# Mutating a nanobody against lysozyme

Our target was a lysozyme from Pseudomonadota: MDWPINQAGVELLKQWEGCRLTAYQDIVGVWTIGWGRTTDVQEGDTCTQEQADEWLREELVGFRDAVLKACTKPPTPNELSALTVFAYNVGVRAMTQSTALRRHNNGDPEGCIEAMKWFNMAGGRVVKGLIARRHAEAVLYQA

Our starting nanobody, numbered sequentially along its chain, was: DVQLQASGGGSVQAGGSLRLSCVASQNIDNFYVLGWYRQVPGSQRERVALILAKIEFYAGSVEGRFTISRDNAKNSIYLQMNNLKPEDSAVYYCRADGDSVYWGQGTQVTVSS

This is the structural model for those sequences.
Amino acid sequence: MDWPINQAGVELLKQWEGCRLTAYQDIVGVWTIGWGRTTDVQEGDTCTQEQADEWLREELVGFRDAVLKACTKPPTPNELSALTVFAYNVGVRAMTQSTALRRHNNGDPEGCIEAMKWFNMAGGRVVKGLIARRHAEAVLYQA
Amino acid sequence: DVQLQASGGGSVQAGGSLRLSCVASQNIDNFYVLGWYRQVPGSQRERVALILAKIEFYAGSVEGRFTISRDNAKNSIYLQMNNLKPEDSAVYYCRADGDSVYWGQGTQVTVSS
Repeated sequence: MDWPINQAGVELLKQWEGCRLTAYQDIVGVWTIGWGRTTDVQEGDTCTQEQADEWLREELVGFRDAVLKACTKPPTPNELSALTVFAYNVGVRAMTQSTALRRHNNGDPEGCIEAMKWFNMAGGRVVKGLIARRHAEAVLYQA
Repeated sequence: DVQLQASGGGSVQAGGSLRLSCVASQNIDNFYVLGWYRQVPGSQRERVALILAKIEFYAGSVEGRFTISRDNAKNSIYLQMNNLKPEDSAVYYCRADGDSVYWGQGTQVTVSS
């Protein structure tokens, strides 16, 4: 399977996202399967791991393309992958408007990862899981 | 509270090999980054090797010569260092990232020409 980001980025994203091969309802009752797919999902639906991965790959193409378009400084494979995983979590708009992207584009990799770590809140609270996730993405960015 | 105990350093002639070990006080599956760094006096610690999301990364200067590995049953990570060069001389520190960043105490590696 040809991933739009490198293997490290894929494995990092999978570490933080859950995958289920039988449809389930999320916290608001939306039918969900695989790595978070909701399109055309019904109770009782199943998929293979390969199908779940193909859906994720298709979704990641869009995220990678948006990140690549926003980068005026060409990113390395590790930088592109880290920024794509970051955008997947915080959203393309948040990433493209971020100080992190601006610092990347200005050739300031240490400043970029510092600004990425500012994205550590959910529901107005600092979340330990987001702190860890941002740190892991920062490690990939500079790997 | 996590403790990392590094060992296996020593003196070796250029071209030789050493294996570093680092034992963690808790299950190493609790960490999302495991790695080895090194430091020469007067410089910052530099990355030597790390495991992130099951993927190994190496500094260019050691790629092909050093291998990082882990043994979950022993709560240990290792650095196999082959074809050692004088520029590899440093204090080597293991690192584990979980709810915080933890460092071992360091082990000296000295490579003579």

All structures and binding effects here were computed from models, not measured.

## 1. Candidate one

We began with the nanobody mutations p.Tyr32His, p.Ile55Asn and p.Asp97Glu. Tyr32 lay against lysozyme's Trp16, Ala132, His135 and Ala136, Ile55 against its Gln7, Ala8 and Glu11, and Asp97 hydrogen-bonded to its His135.

Computed binding went down sharply. No reliable pose emerged, so lost hydrophobic packing was only a possible explanation.

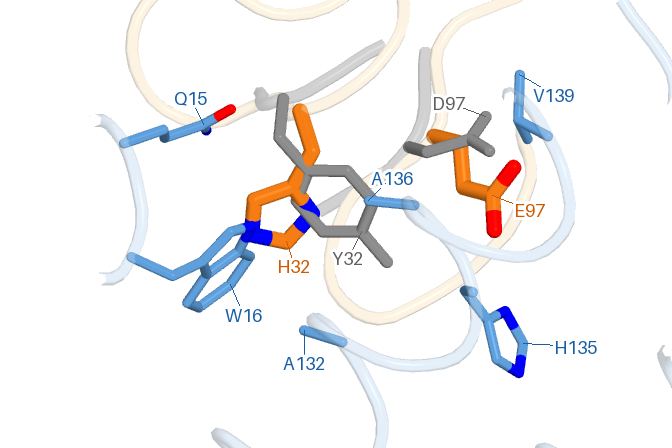
Mutations p.Tyr32His and p.Asp97Glu (old side chains gray, new orange) near target Trp16 and His135 (blue). In every panel, a dashed line is a polar contact in that particular model; the text follows the consensus of the predictions, so the two can differ.

## 2. Candidate two

Back at the start came p.Tyr32Ser, p.Ile55Trp and p.Arg95Thr, replacing those same two packing residues and an arginine hydrogen-bonded to target His135.

The predicted loss was large. The nanobody found no convincing placement, leaving the cause open.

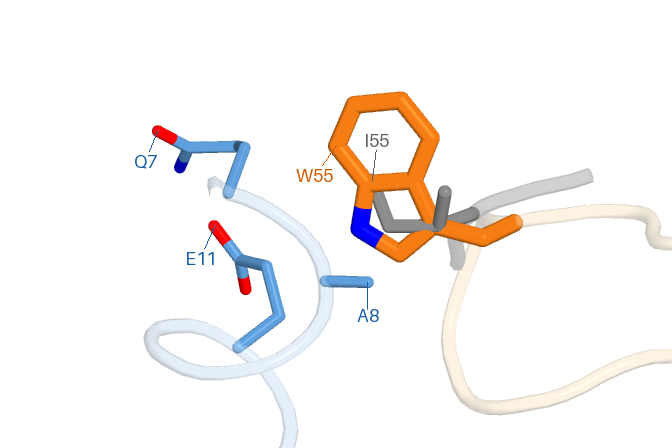
Mutation p.Ile55Trp beside target Gln7, Ala8 and Glu11.

## 3. Candidate three

The same packing pair changed again in p.Tyr32Pro and p.Ile55Val, alongside p.Ser100Arg at a position without lasting contact.

Predicted affinity increased greatly, making this the current lead. Pro32 kept only target Trp16, Val55 kept target Gln7 and Ala8, and Arg100 stayed unengaged. Binder Val33 and Asp99 gained target Ala136 and Lys128, respectively. Perhaps proline stiffened CDR1 and smaller side chains seated better against the helices.

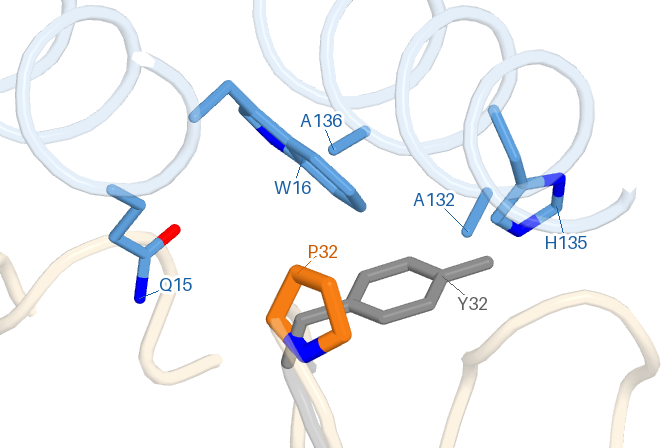
Mutation p.Tyr32Pro near target Trp16, His135 and Ala136.

## 4. Candidate four

Next came p.Pro32Asn, p.Leu52Tyr and p.Ala53Lys. Pro32 touched lysozyme's Trp16, Leu52 its Val139 and Leu140, and Ala53 its Glu11 and Leu12.

The modelled interface deteriorated badly, with no dependable pose. The bulkier CDR2 residues may have lacked room.

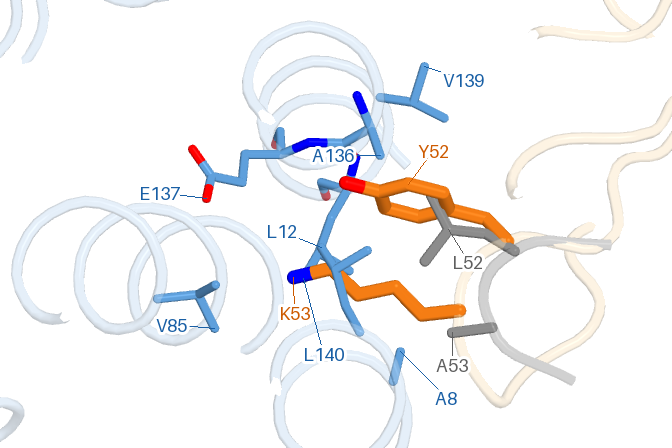
Mutations p.Leu52Tyr and p.Ala53Lys, overlaid on the earlier pose, near target Leu12, Val139 and Leu140.

## 5. Candidate five

Those two CDR2 contact residues changed differently in p.Leu52Ile and p.Ala53Val, while p.Asp29Ala replaced a residue with no stable partner.

Computed binding went up, and all three were carried forward. Ile52 added target Leu12, Val53 added target Gln15, and binder Lys54 settled against target Glu11. Compact, branched side chains plausibly filled the space better.

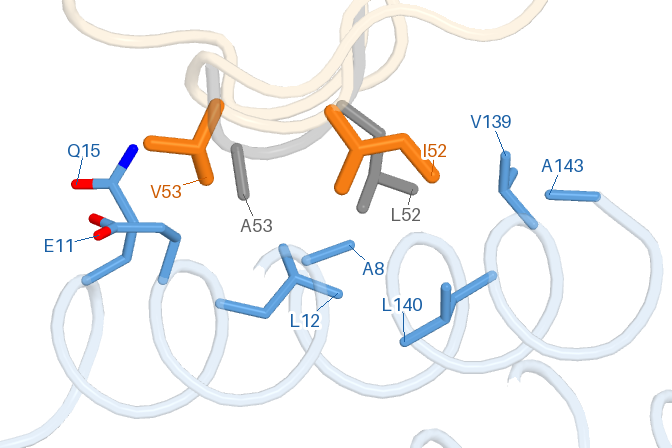
Mutations p.Leu52Ile and p.Ala53Val among target Leu12, Gln15 and Leu140.

## 6. Candidate six

What about p.Val33Ile, p.Leu50Thr and p.Val53Leu? Val33 rested on lysozyme's Ala136 and Val139, Leu50 grazed its Val139, and Val53 met its Glu11, Leu12 and Gln15.

This candidate was predicted to bind far more weakly. It could not be placed reliably, so crowding at the valine sites remained a guess.

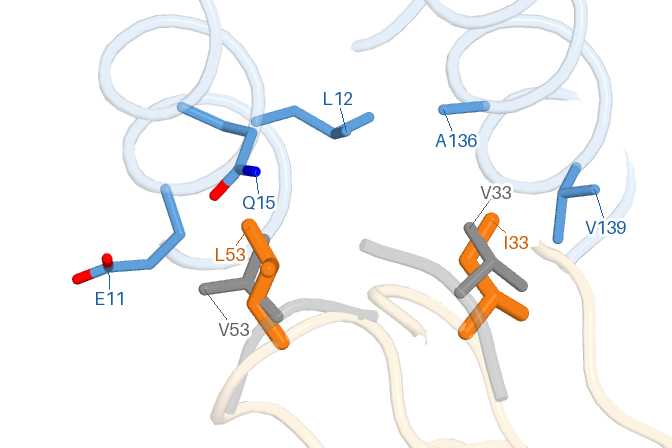
Mutations p.Val53Leu and p.Val33Ile near target Leu12, Ala136 and Val139.

## 7. Candidate seven

Then came p.Lys54Ser, p.Glu56Pro and p.Val101Pro. Lys54 formed a salt bridge with target Glu11, Glu56 had no persistent contact, and Val101 brushed target His135.

A predicted gain made this the current lead. Ser54 hydrogen-bonded to target Glu11 through both backbone and side chain. Binder Ala29's backbone bonded to target Gln15, which binder Val53 released, and binder Pro32 reached target Leu12 and Gln15. The paired bonds may have anchored CDR2, although the new prolines, lacking steady contacts, could have helped by restraining their loops.

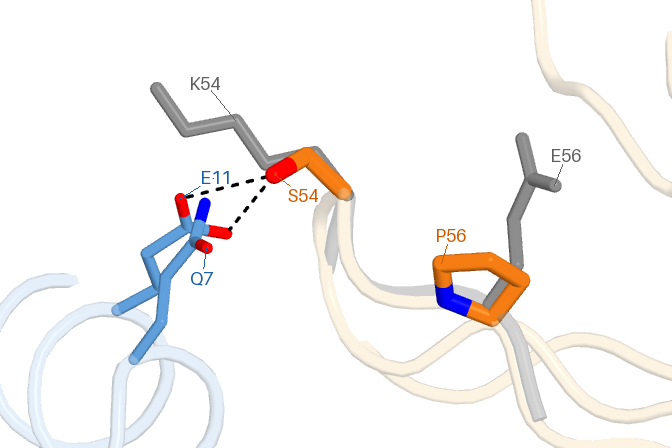
Mutations p.Lys54Ser and p.Glu56Pro near target Gln7 and Glu11.

## 8. Candidate eight

We turned to p.Ser54Asp, p.Arg95Gln and p.Gly98Pro. Ser54 held lysozyme's Glu11, Arg95 skimmed its His135, and Gly98 its Ala132 and His135.

Predicted affinity decreased steeply. Asp54 kept the backbone bond but put negative charge beside target Glu11, suggesting repulsion. CDR3 contacts also shifted: Ala96's backbone bonded to target His135, while Asp99 lost target Ile131.

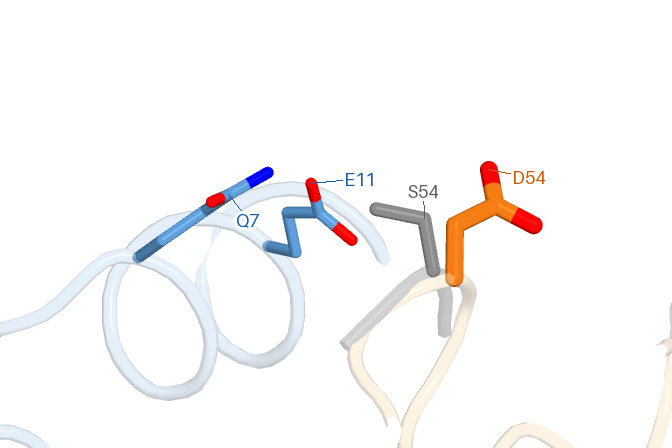
Mutation p.Ser54Asp beside target Gln7 and Glu11.

## 9. Candidate nine

Here the mutations were p.Val55Ala, p.Asp97Asn and p.Gly98Asp. Val55 covered target Gln7 and Ala8, while Asp97 hydrogen-bonded to target His135, which Gly98 brushed.

Computed binding went far down. Ala55 lost target Gln7, Asn97 lost the histidine bond, and Asp98 made only glancing contact. Binder Pro32 also left target Leu12 and Gln15. A carboxylate may have suited the histidine better than a neutral amide.

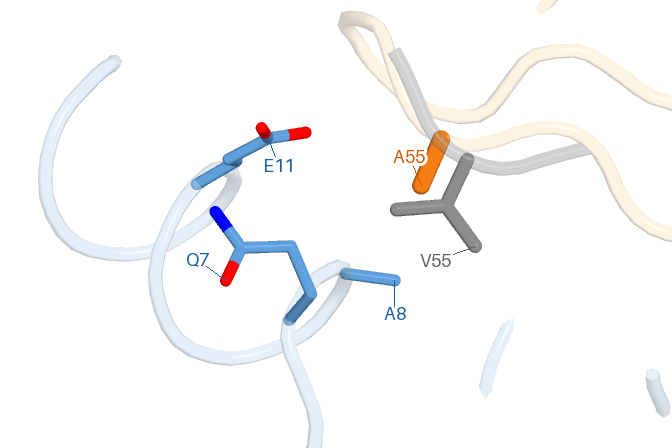
Mutation p.Val55Ala facing target Gln7, Ala8 and Glu11.

## 10. Candidate ten

Three starting residues returned with p.Pro32Tyr, p.Ser54Lys and p.Val55Ile. Pro32 had touched lysozyme's Leu12, Gln15 and Trp16, Ser54 its Glu11, and Val55 its Gln7 and Ala8.

The result was a predicted loss. Yet Tyr32 spread further and hydrogen-bonded to target Trp16, Lys54 regained its salt bridge, and Ile55 reached target Glu11. These additions apparently could not replace proline's rigidity or the lost hydrogen bonds from binder Ser54 and Ala29.

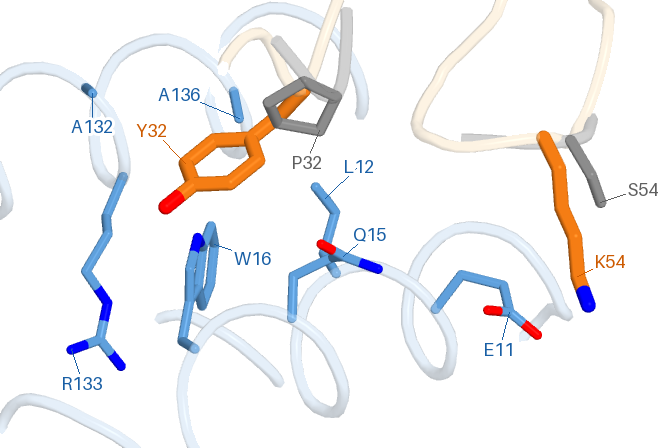
Mutations p.Pro32Tyr and p.Ser54Lys near target Glu11, Gln15 and Trp16.

## 11. Candidate eleven

Within CDR2 came p.Val53Ile, p.Val55Ile and p.Phe57Leu. Val53 sat against lysozyme's Glu11, Val55 its Gln7 and Ala8, and Phe57 its Ala8 and Ala143.

The modelled interface deteriorated. Both isoleucines broadened their contacts, but Leu57 touched only lightly, and binder Ala29 and Pro32 lost target Gln15. Extra bulk may have displaced CDR1, or the ring may have been missed.

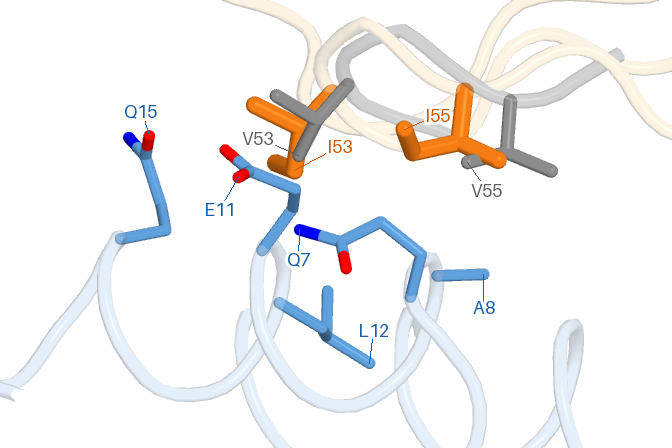
Mutations p.Val55Ile and p.Val53Ile along target Ala8, Glu11 and Gln15.

## 12. Candidate twelve

Next were p.Ser54Tyr, p.Phe57Tyr and p.Asp99Gly. Ser54 bonded to lysozyme's Glu11, Phe57 lay on its Ala8 and Ala143, and Asp99 on its Ile131.

Predicted affinity decreased greatly. Tyr57 gained a hydrogen bond to target Asn78, and Gly99's backbone one to target His135. But Tyr54 scarcely reached target Glu11 and Gly99 left target Ile131, losses that probably outweighed the new bonds.

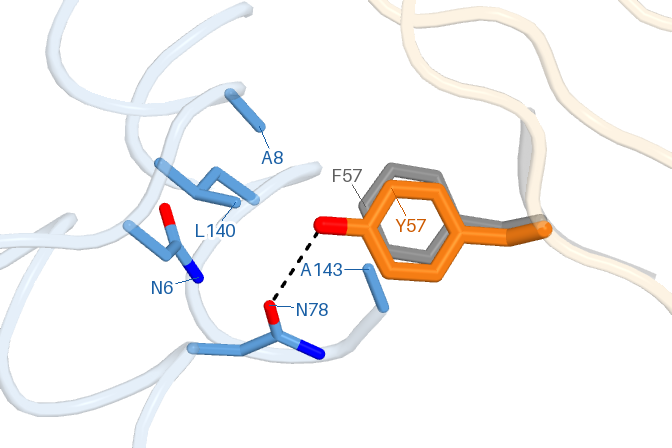
Mutation p.Phe57Tyr among target Ala8, Asn78 and Ala143.

## 13. Candidate thirteen

And p.Val33Trp, p.Phe57Ser and p.Asp99Gln? The outgoing residues contacted, respectively, lysozyme's Ala136 and Val139, its Ala8 and Ala143, and its Ile131.

The nanobody was predicted to bind much more weakly, and no trustworthy pose remained. Tryptophan may have been too large, or serine too small and polar.

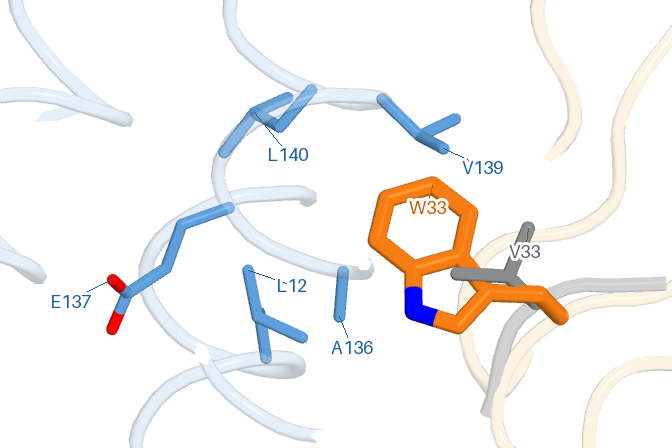
Mutation p.Val33Trp near target Ala136, Val139 and Leu140.

## 14. Candidate fourteen

This candidate combined p.Val33Leu, p.Ser54Arg and p.Gly98Asp. Val33 met lysozyme's Ala136 and Val139, Ser54 held its Glu11, and Gly98 grazed its Ala132 and His135.

Computed binding went down. Leu33 kept valine's partners, and Asp98 stayed peripheral. Arg54 traded serine's hydrogen bonds for a salt bridge, and binder Ala29 lost its bond to target Gln15. Charge pairing again seemed a poor substitute.

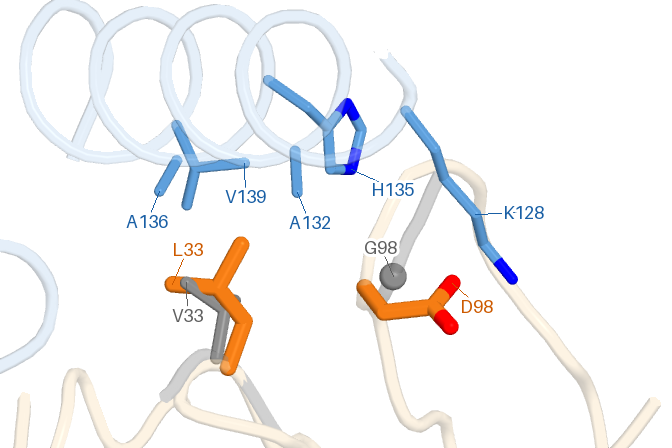
Mutations p.Val33Leu and p.Gly98Asp near target Lys128, His135 and Val139.

## 15. Candidate fifteen

Then we had p.Pro32Ala, p.Val53Ile and p.Ser54Ala. Pro32 nestled against target Leu12, Gln15 and Trp16, while the other two contacted target Glu11.

Predicted affinity decreased. Ile53 added target Gln15, but Ala32 retained only target Trp16, and Ala54 only its backbone bond. Proline's ring, serine's hydroxyl or both probably mattered.

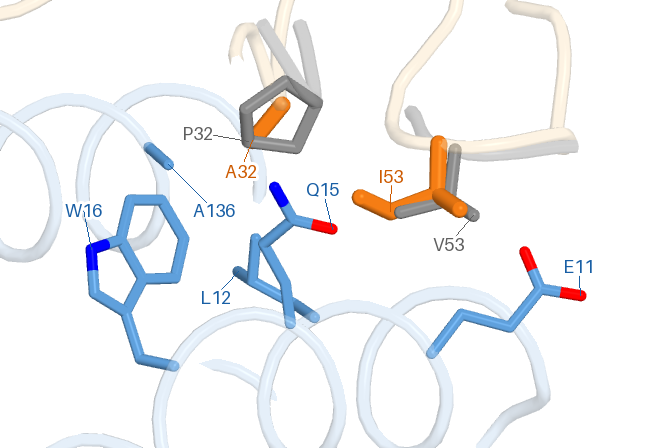
Mutations p.Pro32Ala and p.Val53Ile beside target Glu11, Gln15 and Trp16.

## What the predictions favored

The best design was candidate seven, a large predicted gain over the start. It carried p.Asp29Ala, p.Tyr32Pro, p.Leu52Ile, p.Ala53Val, p.Lys54Ser, p.Ile55Val, p.Glu56Pro, p.Ser100Arg and p.Val101Pro.

Its sequence was: DVQLQASGGGSVQAGGSLRLSCVASQNIANFPVLGWYRQVPGSQRERVALIIVSVPFYAGSVEGRFTISRDNAKNSIYLQMNNLKPEDSAVYYCRADGDRPYWGQGTQVTVSS

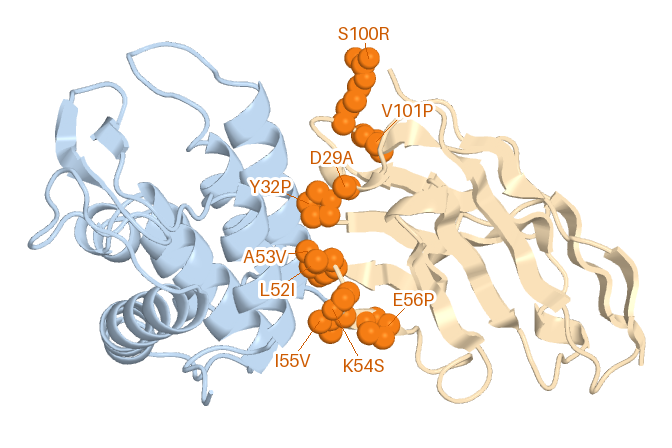
The final complex, with lysozyme pale blue, the nanobody pale orange and side chains differing from the start as orange spheres.

So what did this lysozyme want? Mutations always came in threes, so each preference was an inference. Against the target's helices, the predictions favored compact hydrophobic binder residues: Pro32 on target Leu12, Gln15 and Trp16, Val33 on target Ala136 and Val139, and Ile52, Val53 and Val55 around target Ala8, Glu11 and Leu12. Binder Phe57 supplied a nonpolar ring over target Ala8 and Ala143.

They also favored short-reach polar contacts: binder Ser54 with target Glu11, binder Asp97 with target His135, and binder Ala29's backbone with target Gln15. Binder Asp99 added packing against target Ile131.

The binder changes to avoid were anything larger than valine at 33, 53 or 55, replacing Pro32 or Phe57, and charge or bulk at 54. Extra contacts alone did not ensure tighter predicted binding.